# An antibody Fv against a LexA family regulator: review of the interface

The target was a LexA family transcriptional regulator from Paenibacillus mucilaginosus, possibly a single domain of it: MSGQDVHAAGTAPEEHEFVYVHQGDTLWEIASEYAPDEDIRDYIDEIKKLNGLKSSALQTGQKLLLP

The starting binder was an antibody Fv: VH: QVQLVQSGAEVKKPGSSVKVSCKASGGSISKHAIGWVRQAPGQGLEWVGSVKLSRDTINYARKFQGRVTITADKSSNIAYMELTSLRFEDTAVYYCAREPQYRPKKKNQLLPDNMLVWGQGTTVTVSS VL: QSALTQPPSASGSPGQSVTISCTGTYNDVGRLKILSWYQQHAGKVPKLMIFEVSKRASGVPDRFSGSKSGNTASLTVSGLQAEDEADYYCSSYDLDDNTYVFGGGTKLTVL

In silico complex, binder last:
């Protein structure tokens, strides 16, 4: 289960895989489940970039795109 | 196994700069993160900053922002930390360390570089 | 940016258990799994004991354990031995700005 389904940006809207944030979810736990073979911290930086996040805090019900 | 060997002790005057080197042997640093931690005499550990070489990203502790520069040369397997505008309170032992990697847990996968490795420390003394 | 609070000292007799606390602000201990414990003997370089809250580093005996509850992480050292006398530091990684912070350290004395 990796984030390898993320499509390259730049030409047309891409369908990213995503999750909805449930109560008690953390960005660390979500990233650790979906990260490709790389450091989880790097994947978190990519998630923050893709979703325009300024903080690692998540809101329940939030749609989180996966890179 | 990877070893980190740091440059020798330095005695510096206030207002000057110091550049400490950290050379890895027995393995590459090119896909790892190298952190810098200092410890003043009789005091605790204090993180200075890190470079993540997988993506060439650098982060500094807030109190050092503007005075510290962390760099690395992947081809020579050396990381550097330079601290400028030295003050008496910058007197400390400066350690480099290869940070553990935080990889997703996968069934039957080994975690190959999960060890934190420390350099021996470089004593920097700031005195007039 | 958060600060991690540790008691400045702790003590126990050989064979007993001691727990060292590490309390964070900004909910970072409660949200994050990147919390580590380091042991430092006098005059030596620090050694990683526990990472990701509760995982033991290679070669660390199972009498060292880590846990968390709410915003407080704990290092428990059971079956105390004389060589456990050292300074202990917690640290955490802040995912908001990609920085580390250390607690102030706890001097563990074995009586």
């Amino acid at each position: 289960m990796s984030g390898q389904d993320v499509h390259a940006a730049g030409t047309a809207p891409e369908e990213h895989e995503f999750v909805y944030v449930h109560q008690g979810d953390t960005l660390w736990e979500i990233a650790s489940e979906y990260a490709p073979d790389e450091d989880i911290r790097d994947y978190i930086d990519e998630i923050k970039k893709l979703n325009g996040l300024k903080s690692s805090a998540l809101q329940t019900g939030q749609k989180l795109l996966l890179p | 196994q990877v070893q980190l060997v740091q440059s020798g002790a330095e005695v510096k005057k206030p207002g000057s700069s110091v550049k400490v080197s950290c050379k890895a042997s027995g393995g590459s640093i090119s896909k790892h993160a190298i952190g810098w931690v200092r410890q003043a005499p009789g005091q605790g550990l204090e993180w200075v900053g890190s470079v993540k070489l997988s993506r060439d990203t650098i982060n500094y502790a807030r109190k050092f922002q503007g005075r510290v520069t962390i760099t690395a040369d992947k081809s020579s397997n050396i990381a550097y930390m330079e601290l400028t505008s030295l003050r008496f309170e910058d007197t400390a032992v400066y350690y480099c360390a290869r940070e553990p990697q935080y990889r997703p847990k996968k069934k039957n996968q080994l975690l190959p570089d999960n060890m934190l490795v420390w350099g021996q420390g470089t004593t920097v003394t700031v005195s007039s | 940016q958060s600060a991690l609070t540790q008691p400045p000292s702790a003590s126990g007799s050989p064979g007993q258990s001691v727990t060292i606390s590490c309390t964070g602000t900004y909910n970072d201990v409660g949200r994050l799994k990147i919390l580590s414990w380091y042991q430092q003997h006098a005059g030596k370089v620090p050694k990683l004991m526990i990472f990701e809250v509760s995982k033991r580093a290679s070669g660390v005996p199972d009498r060292f354990s880590g846990s968390k509850s709410g915003n407080t992480a704990s290092l428990t050292v059971s079956g105390l031995q004389a060589e456990d006398e050292a300074d202990y530091y917690c640290s955490s990684y802040d995912l908001d700005d990609n920085t580390y912070v250390f607690g102030g350290g706890t001097k563990l004395t074995v009586l």

All structures and binding changes here were predicted computationally, and none was observed in an experiment. H: and L: mark the binder's heavy and light chains, and target residues have no prefix. Numbering is sequential along each chain.

The site comprised helical residues, including Trp28, Ile40, Arg41, Ile44 and Lys48, an acidic loop around Asp37, and a loop carrying Ser55 and Ser56. The starting Fv met it through CDRs H2, H3, L1 and L3. Each design was made from, and compared with, the best so far, called the working design.

## Around Arg41 and Ser56

The first design combined H:E99L with L:L95V. H:Glu99 had formed a salt bridge with Arg41, while L:Leu95 lay against Trp28, Ile44 and Ser56 and made a backbone hydrogen bond to Lys48. The pair probably impaired binding, according to the prediction, and no reliable pose emerged. Either the lost charge or valine's shorter reach could have been responsible.

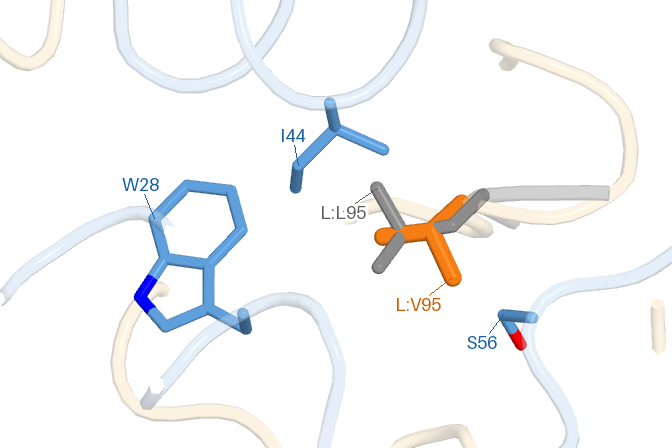
L:L95V beside Trp28, Ile44 and Ser56, with the old side chain gray, the new one orange and target residues blue. Each close-up shows one of several predicted models, with close polar atoms joined by dashes; the description keeps to bonds found in a majority of the models.

Next, L:D96N was examined, at an aspartate that touched Ser55 and hydrogen-bonded to Ser56 and, through its backbone, Lys48. Predicted binding was diminished by it. The variant could not be placed with confidence, but because asparagine is nearly the same shape, the negative charge near Lys48 may have mattered.

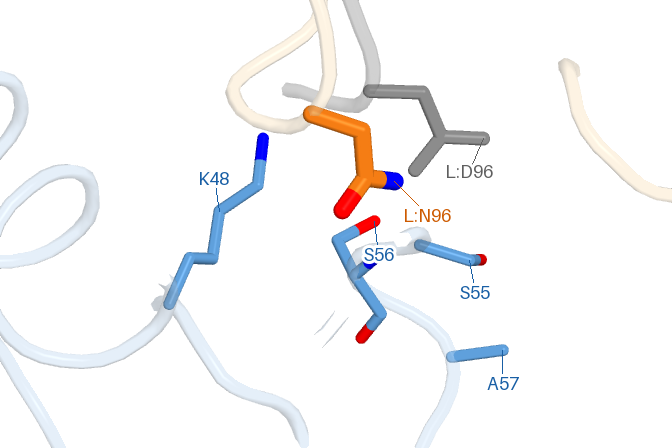
L:D96N overlaid on the earlier pose, with Lys48, Ser55 and Ser56.

## The Trp28 and Glu29 edge

H:L116E changed a residue with no steady target contact, and L:K33D changed a lysine that rested on Trp28 and paired with Glu29. With both edits, modelled binding weakened. The pose was uncertain, so contacts could not show which new acid was costly.

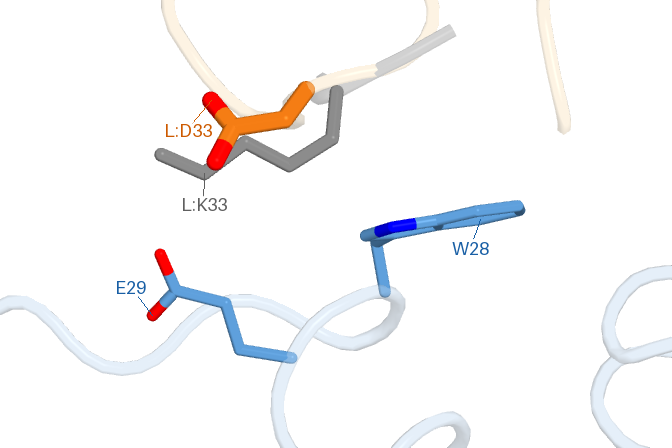
L:K33D overlaid on the earlier pose, with Trp28 and Glu29.

L:K33I replaced the same lysine, alongside H:Q101R at a glutamine that grazed Asp39. These edits probably made no difference to binding, as computed. L:Ile33 still lay against Trp28, and H:Arg101 only brushed Asp37, Glu38 and Asp39. The salt bridge to Glu29 thus seemed dispensable, unless the arginine offset its loss.

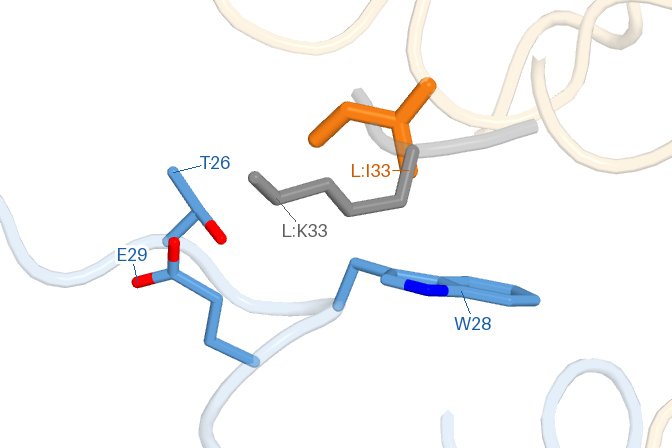
L:K33I with Thr26, Trp28 and Glu29.

## CDR-H3 along Ala35 to Arg41

H:K106Y was examined at a lysine that had no lasting contact with the target. Predicted binding was essentially unaffected. The tyrosine skimmed Pro36 and Asp37, presumably too lightly to contribute, and it was not kept.

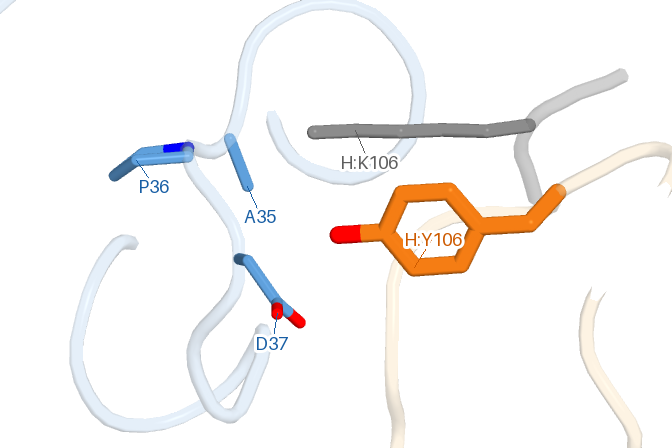
H:K106Y with Ala35, Pro36 and Asp37.

H:Y102A altered a tyrosine that packed against Trp28, Ile40 and Arg41 while its backbone hydrogen-bonded to Asp39 and Ile40. With this edit, computed binding weakened, and no dependable pose remained. Alanine can make the same backbone bonds, so the missing ring was the likely cause.

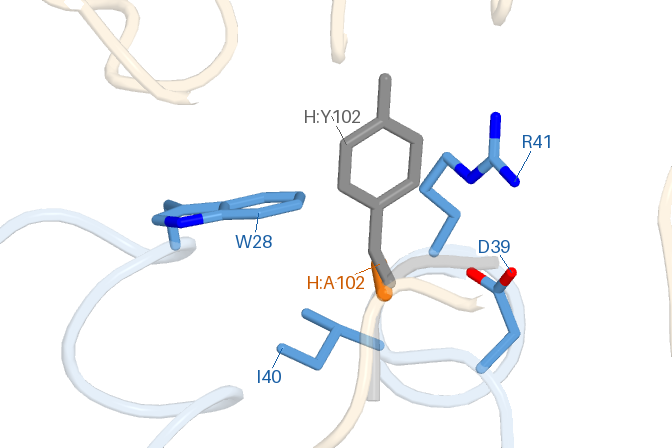
H:Y102A with Trp28, Asp39, Ile40 and Arg41.

## CDR-L3 and the Arg41 helix

L:Y93E replaced a ring lying on Arg41, and L:L95M replaced the leucine against Trp28, Ile44 and Ser56. Together they were predicted to impair binding, with the new contacts unresolved. Glutamate might have paired with Arg41, but losing the flat ring, or exchanging leucine for flexible methionine, may have cost more.

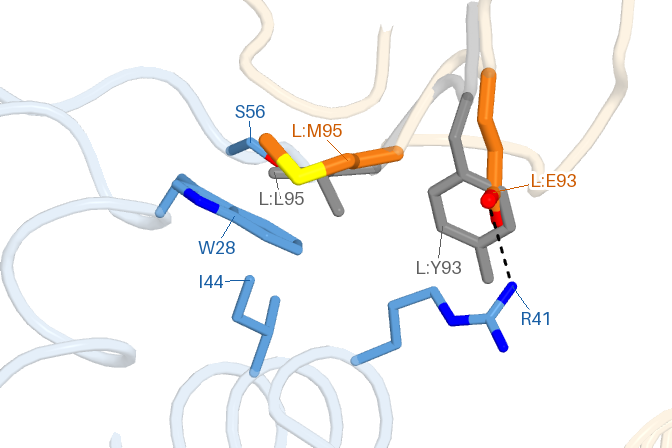
L:L95M and L:Y93E with Trp28, Arg41, Ile44 and Ser56.

L:K33I was examined again at the lysine on Trp28 and Glu29, now with L:N98Y at an asparagine hydrogen-bonded to Asp45. Modelled binding was diminished, and the complex had no trustworthy geometry. Since L:K33I had been tolerated in another pairing, suspicion fell on the bulky tyrosine, although it was never tested alone.

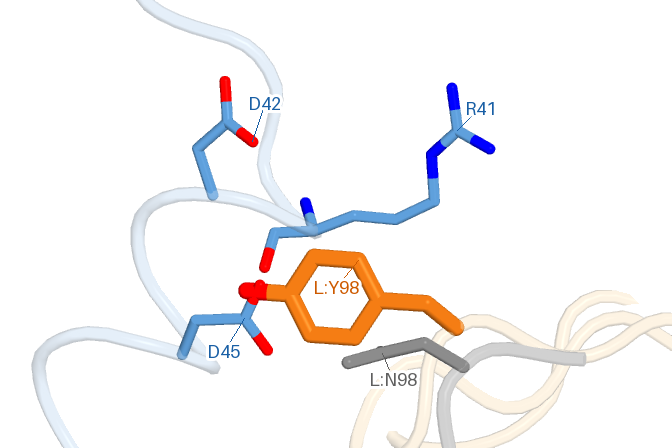
L:N98Y overlaid on the earlier pose, with Arg41, Asp42 and Asp45.

H:Y102L changed the ring against Trp28, Ile40 and Arg41, while L:Y100W changed a tyrosine hydrogen-bonded to Arg41. With these edits, predicted binding weakened. No clear pose was available, but both removed a partner of Arg41, and either loss could have mattered.

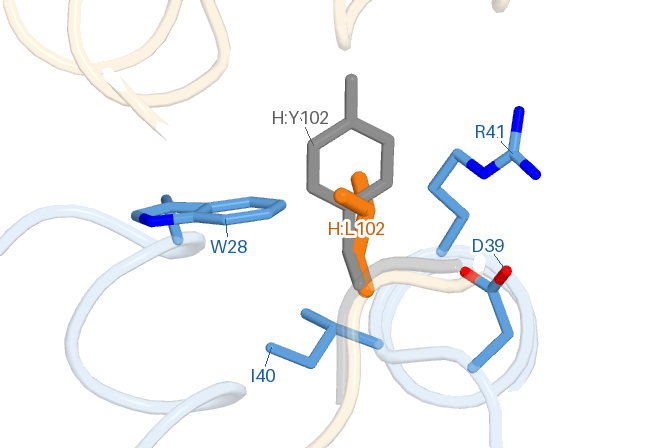
H:Y102L with Trp28, Asp39, Ile40 and Arg41.

H:Q101I and L:N98H replaced the glutamine grazing Asp39 and the asparagine bonded to Asp45. By the prediction, they probably improved binding, and this became the working design. H:Ile101 packed against Asp39, and L:His98 kept the bond to Asp45. Nearby, L:Asp96 traded its backbone bond to Lys48 for a salt bridge and settled against Ser56. Closer packing and that charge pair plausibly helped, but neither edit could be credited alone.

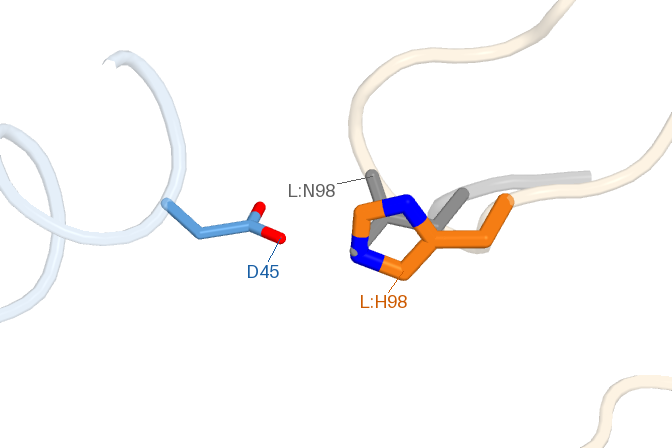
L:N98H with Asp45.

H:R55K and L:D96Y were examined together. H:Arg55 had lain against Asp42 and paired with Glu46, while L:Asp96 held Lys48, Ser55 and Ser56. Computed binding was diminished, leaving the pose in doubt. This was consistent with a need for the small acid near Lys48, though the shorter lysine at H:55 may also have contributed.

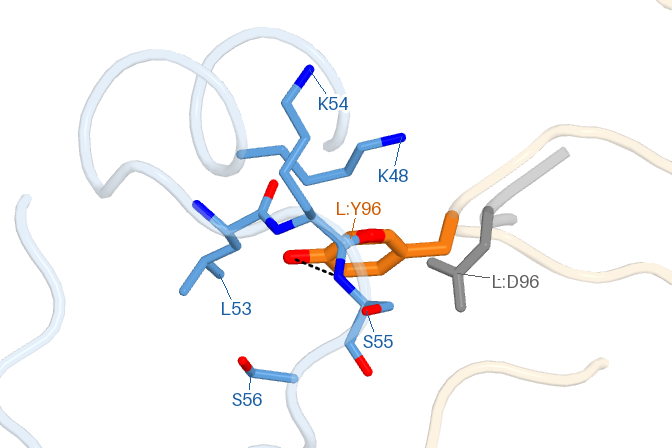
L:D96Y with Lys48, Ser55 and Ser56.

## The CDR-H3 residues around H:Tyr102

H:P100Q replaced a proline whose backbone hydrogen-bonded to Arg41, and H:P104M replaced one resting on Ala35. With both edits, predicted binding weakened sharply, and the Fv could not be positioned reliably. Prolines restrict the backbone, so one or both may have held the loop in its binding shape.

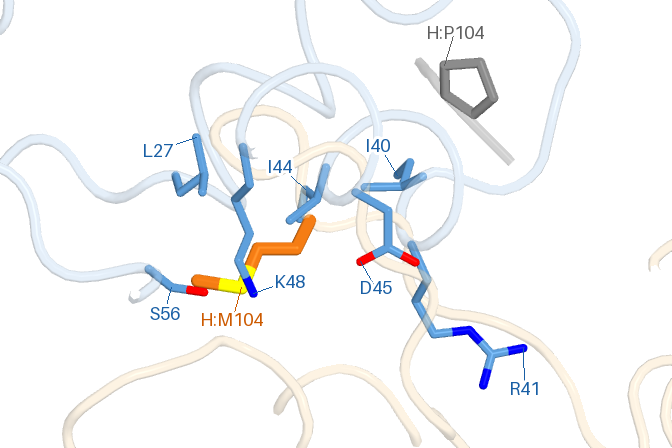
H:P104M overlaid on the earlier pose, with target residues including Ile40, Arg41 and Ile44.

H:Y102L returned at the ring against Trp28, Ile40 and Arg41, joined by H:R103F at an arginine salt-bridged to Asp37. The combination probably impaired binding, as modelled. Its contacts were undetermined, but every design lacking H:Tyr102 had fared worse, which suggested a need for the ring without excluding an effect of the arginine.

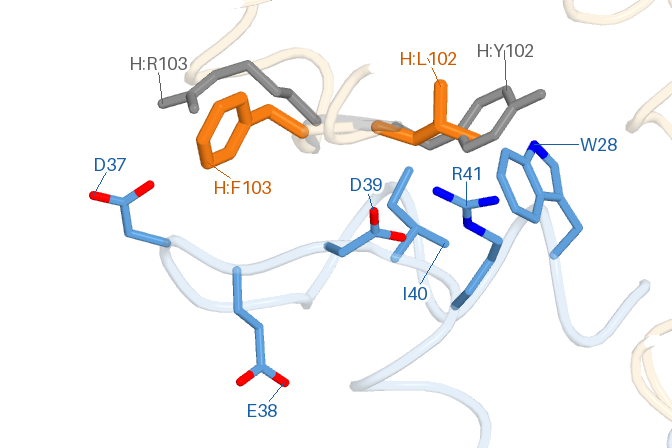
H:Y102L and H:R103F with Trp28, Asp37, Asp39, Ile40 and Arg41.

## CDR-L1 at Thr26 and Trp28

L:K33D was examined with L:I34G. The lysine had contacted Trp28 and Glu29, and the isoleucine had packed against Trp28 and Arg41. Predicted binding was enhanced, and both edits entered the working design.

L:Asp33 hydrogen-bonded to Thr26 and lay on Trp28, despite the like charge of nearby Glu29, while L:Gly34 scarcely reached Trp28. L:Glu52 gained a hydrogen bond to Trp28, H:Lys105 paired with Glu33, and L:His98 packed against Asp45. H:Glu99 lost its bridge to Arg41, and L:Asp96 its packing on Ser56. Removing the isoleucine may have made room for this arrangement, since L:K33D had fared worse when paired with H:L116E.

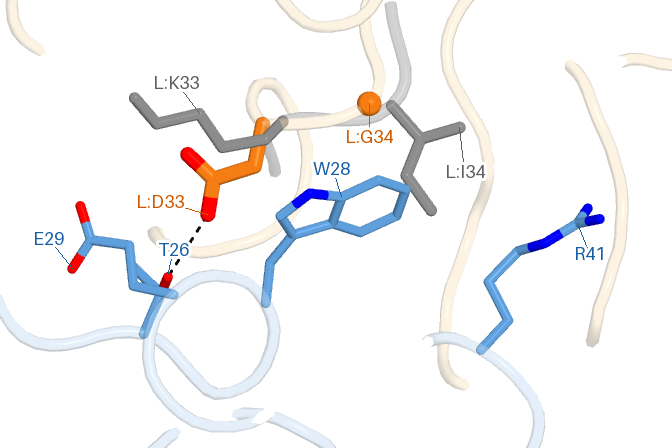
L:K33D and L:I34G with Thr26, Trp28, Glu29 and Arg41.

L:D33T then changed the aspartate that bonded to Thr26 and sat beside Trp28 and Glu29. With this edit, modelled binding weakened greatly. Threonine still touched Trp28, but the Thr26 bond disappeared, as did the bond from L:Glu52 to Trp28. Those interactions apparently outweighed any relief from repulsion by Glu29.

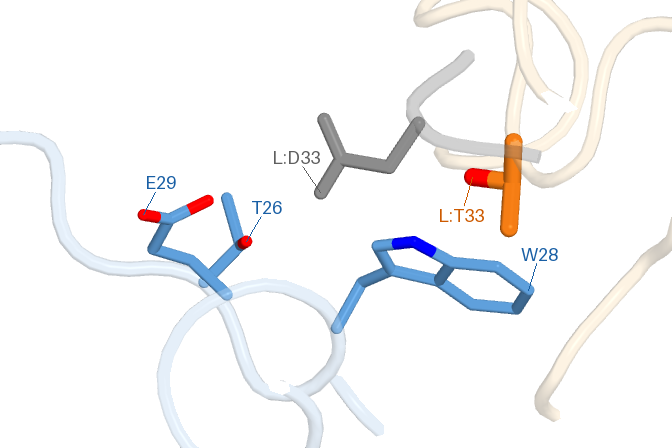
L:D33T with Thr26, Trp28 and Glu29.

## The acidic loop and the base of CDR-H3

H:I101G removed the side chain lying on Asp39, and L:A57P changed a residue without steady target contact. The pair probably left binding about the same, by the computation, and was not carried forward. The pose shifted, with H:Gly101 bonding backbone to backbone with Ile40, H:Lys31 pairing with Asp37, and H:Lys52 meeting Asp39 and Arg41. These gains may have balanced the lost interactions of H:Arg55 with Asp42, H:Pro100 with Arg41, and H:Tyr102 with Trp28.

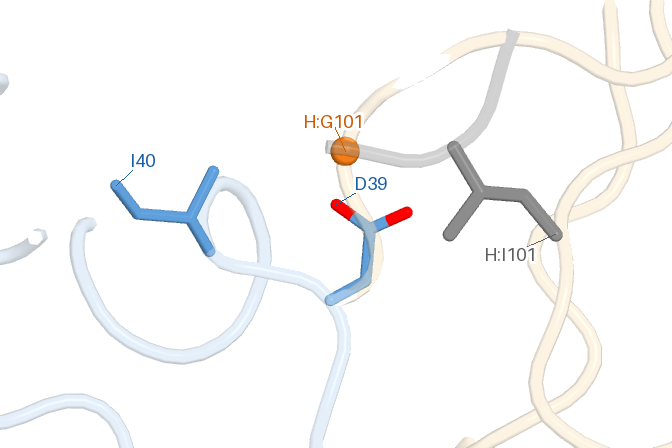
H:I101G with Asp39 and Ile40.

H:N108K was examined at an asparagine that made no consistent target contact. Computed binding was enhanced by it, and it joined the working design. H:Lys108 packed against Asp37 in place of H:Lys107. H:Leu110 and H:Leu111 also closed onto Asp37, the former adding a backbone hydrogen bond. Positive charge suits an acidic loop, but the new lysine formed no salt bridge, so a closer fit of CDR-H3 may have been the main benefit.

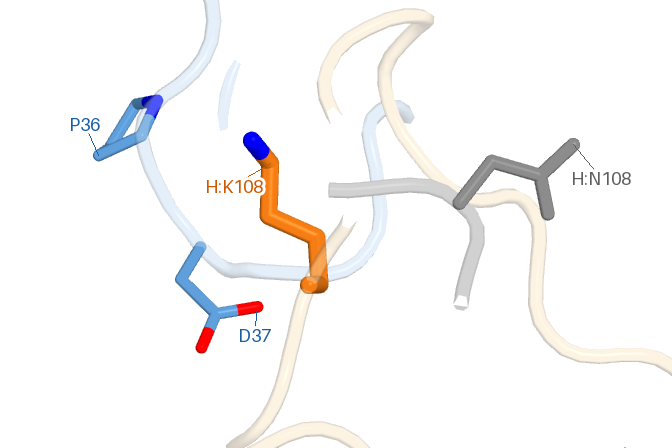
H:N108K with Pro36 and Asp37, the earlier binder overlaid on the variant's pose.

H:E99D and L:L35V changed residues that lacked steady target contacts in the working design. With these edits, predicted binding weakened. H:Asp99 formed a salt bridge with Arg41, while L:Val35 stayed out of steady contact. H:Arg55 and H:Arg103 regained bridges to Glu46 and Asp37 respectively, and H:Lys107 returned to Asp37, but H:Lys108 and H:Leu110 lost their hold there. The added charge pairs seemingly did not compensate for the altered loop fit.

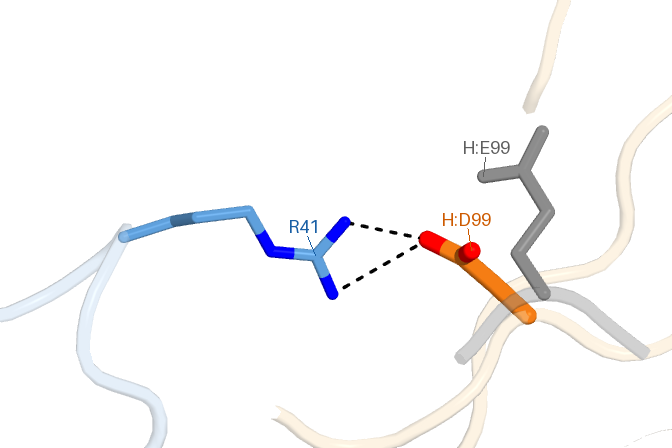
H:E99D with Arg41.

## The whole interface

The best design overall carried H:Q101I, H:N108K, L:K33D, L:I34G and L:N98H: VH: QVQLVQSGAEVKKPGSSVKVSCKASGGSISKHAIGWVRQAPGQGLEWVGSVKLSRDTINYARKFQGRVTITADKSSNIAYMELTSLRFEDTAVYYCAREPIYRPKKKKQLLPDNMLVWGQGTTVTVSS VL: QSALTQPPSASGSPGQSVTISCTGTYNDVGRLDGLSWYQQHAGKVPKLMIFEVSKRASGVPDRFSGSKSGNTASLTVSGLQAEDEADYYCSSYDLDDHTYVFGGGTKLTVL

It was predicted to bind far better than the starting Fv, with moderate confidence in the modelled interface.

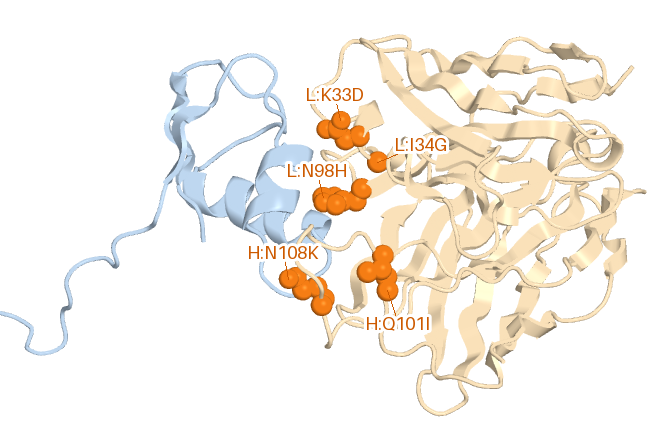
The final complex, with the target pale blue, the binder pale orange and side chains that differ from the start as orange spheres.

The predictions favored a tyrosine at H:102 against Trp28, Ile40 and Arg41, and an aspartate at L:96 beside Lys48 and Ser56. They also favored an aspartate at L:33 reaching Thr26, with glycine next to it at L:34, and a lysine at H:108, where CDR-H3 met Asp37. Single edits supported the choices at H:102, L:96, L:33 and H:108.

Paired edits argued less directly for keeping leucine at L:95 against Trp28 and Ile44, tyrosines at L:93 and L:100 around Arg41, and prolines at H:100 and H:104. Histidine at L:98 appeared more suitable than tyrosine, while H:101 tolerated very different side chains.

The edits most strongly disfavored were removing both of those prolines and replacing L:Asp33 with threonine. Choosing residues by charge alone was also something to avoid, because the predictions accepted a like charge near Glu29 and did not reliably reward extra salt bridges. They favored close packing and well-placed hydrogen bonds around Trp28, Asp37 and Arg41.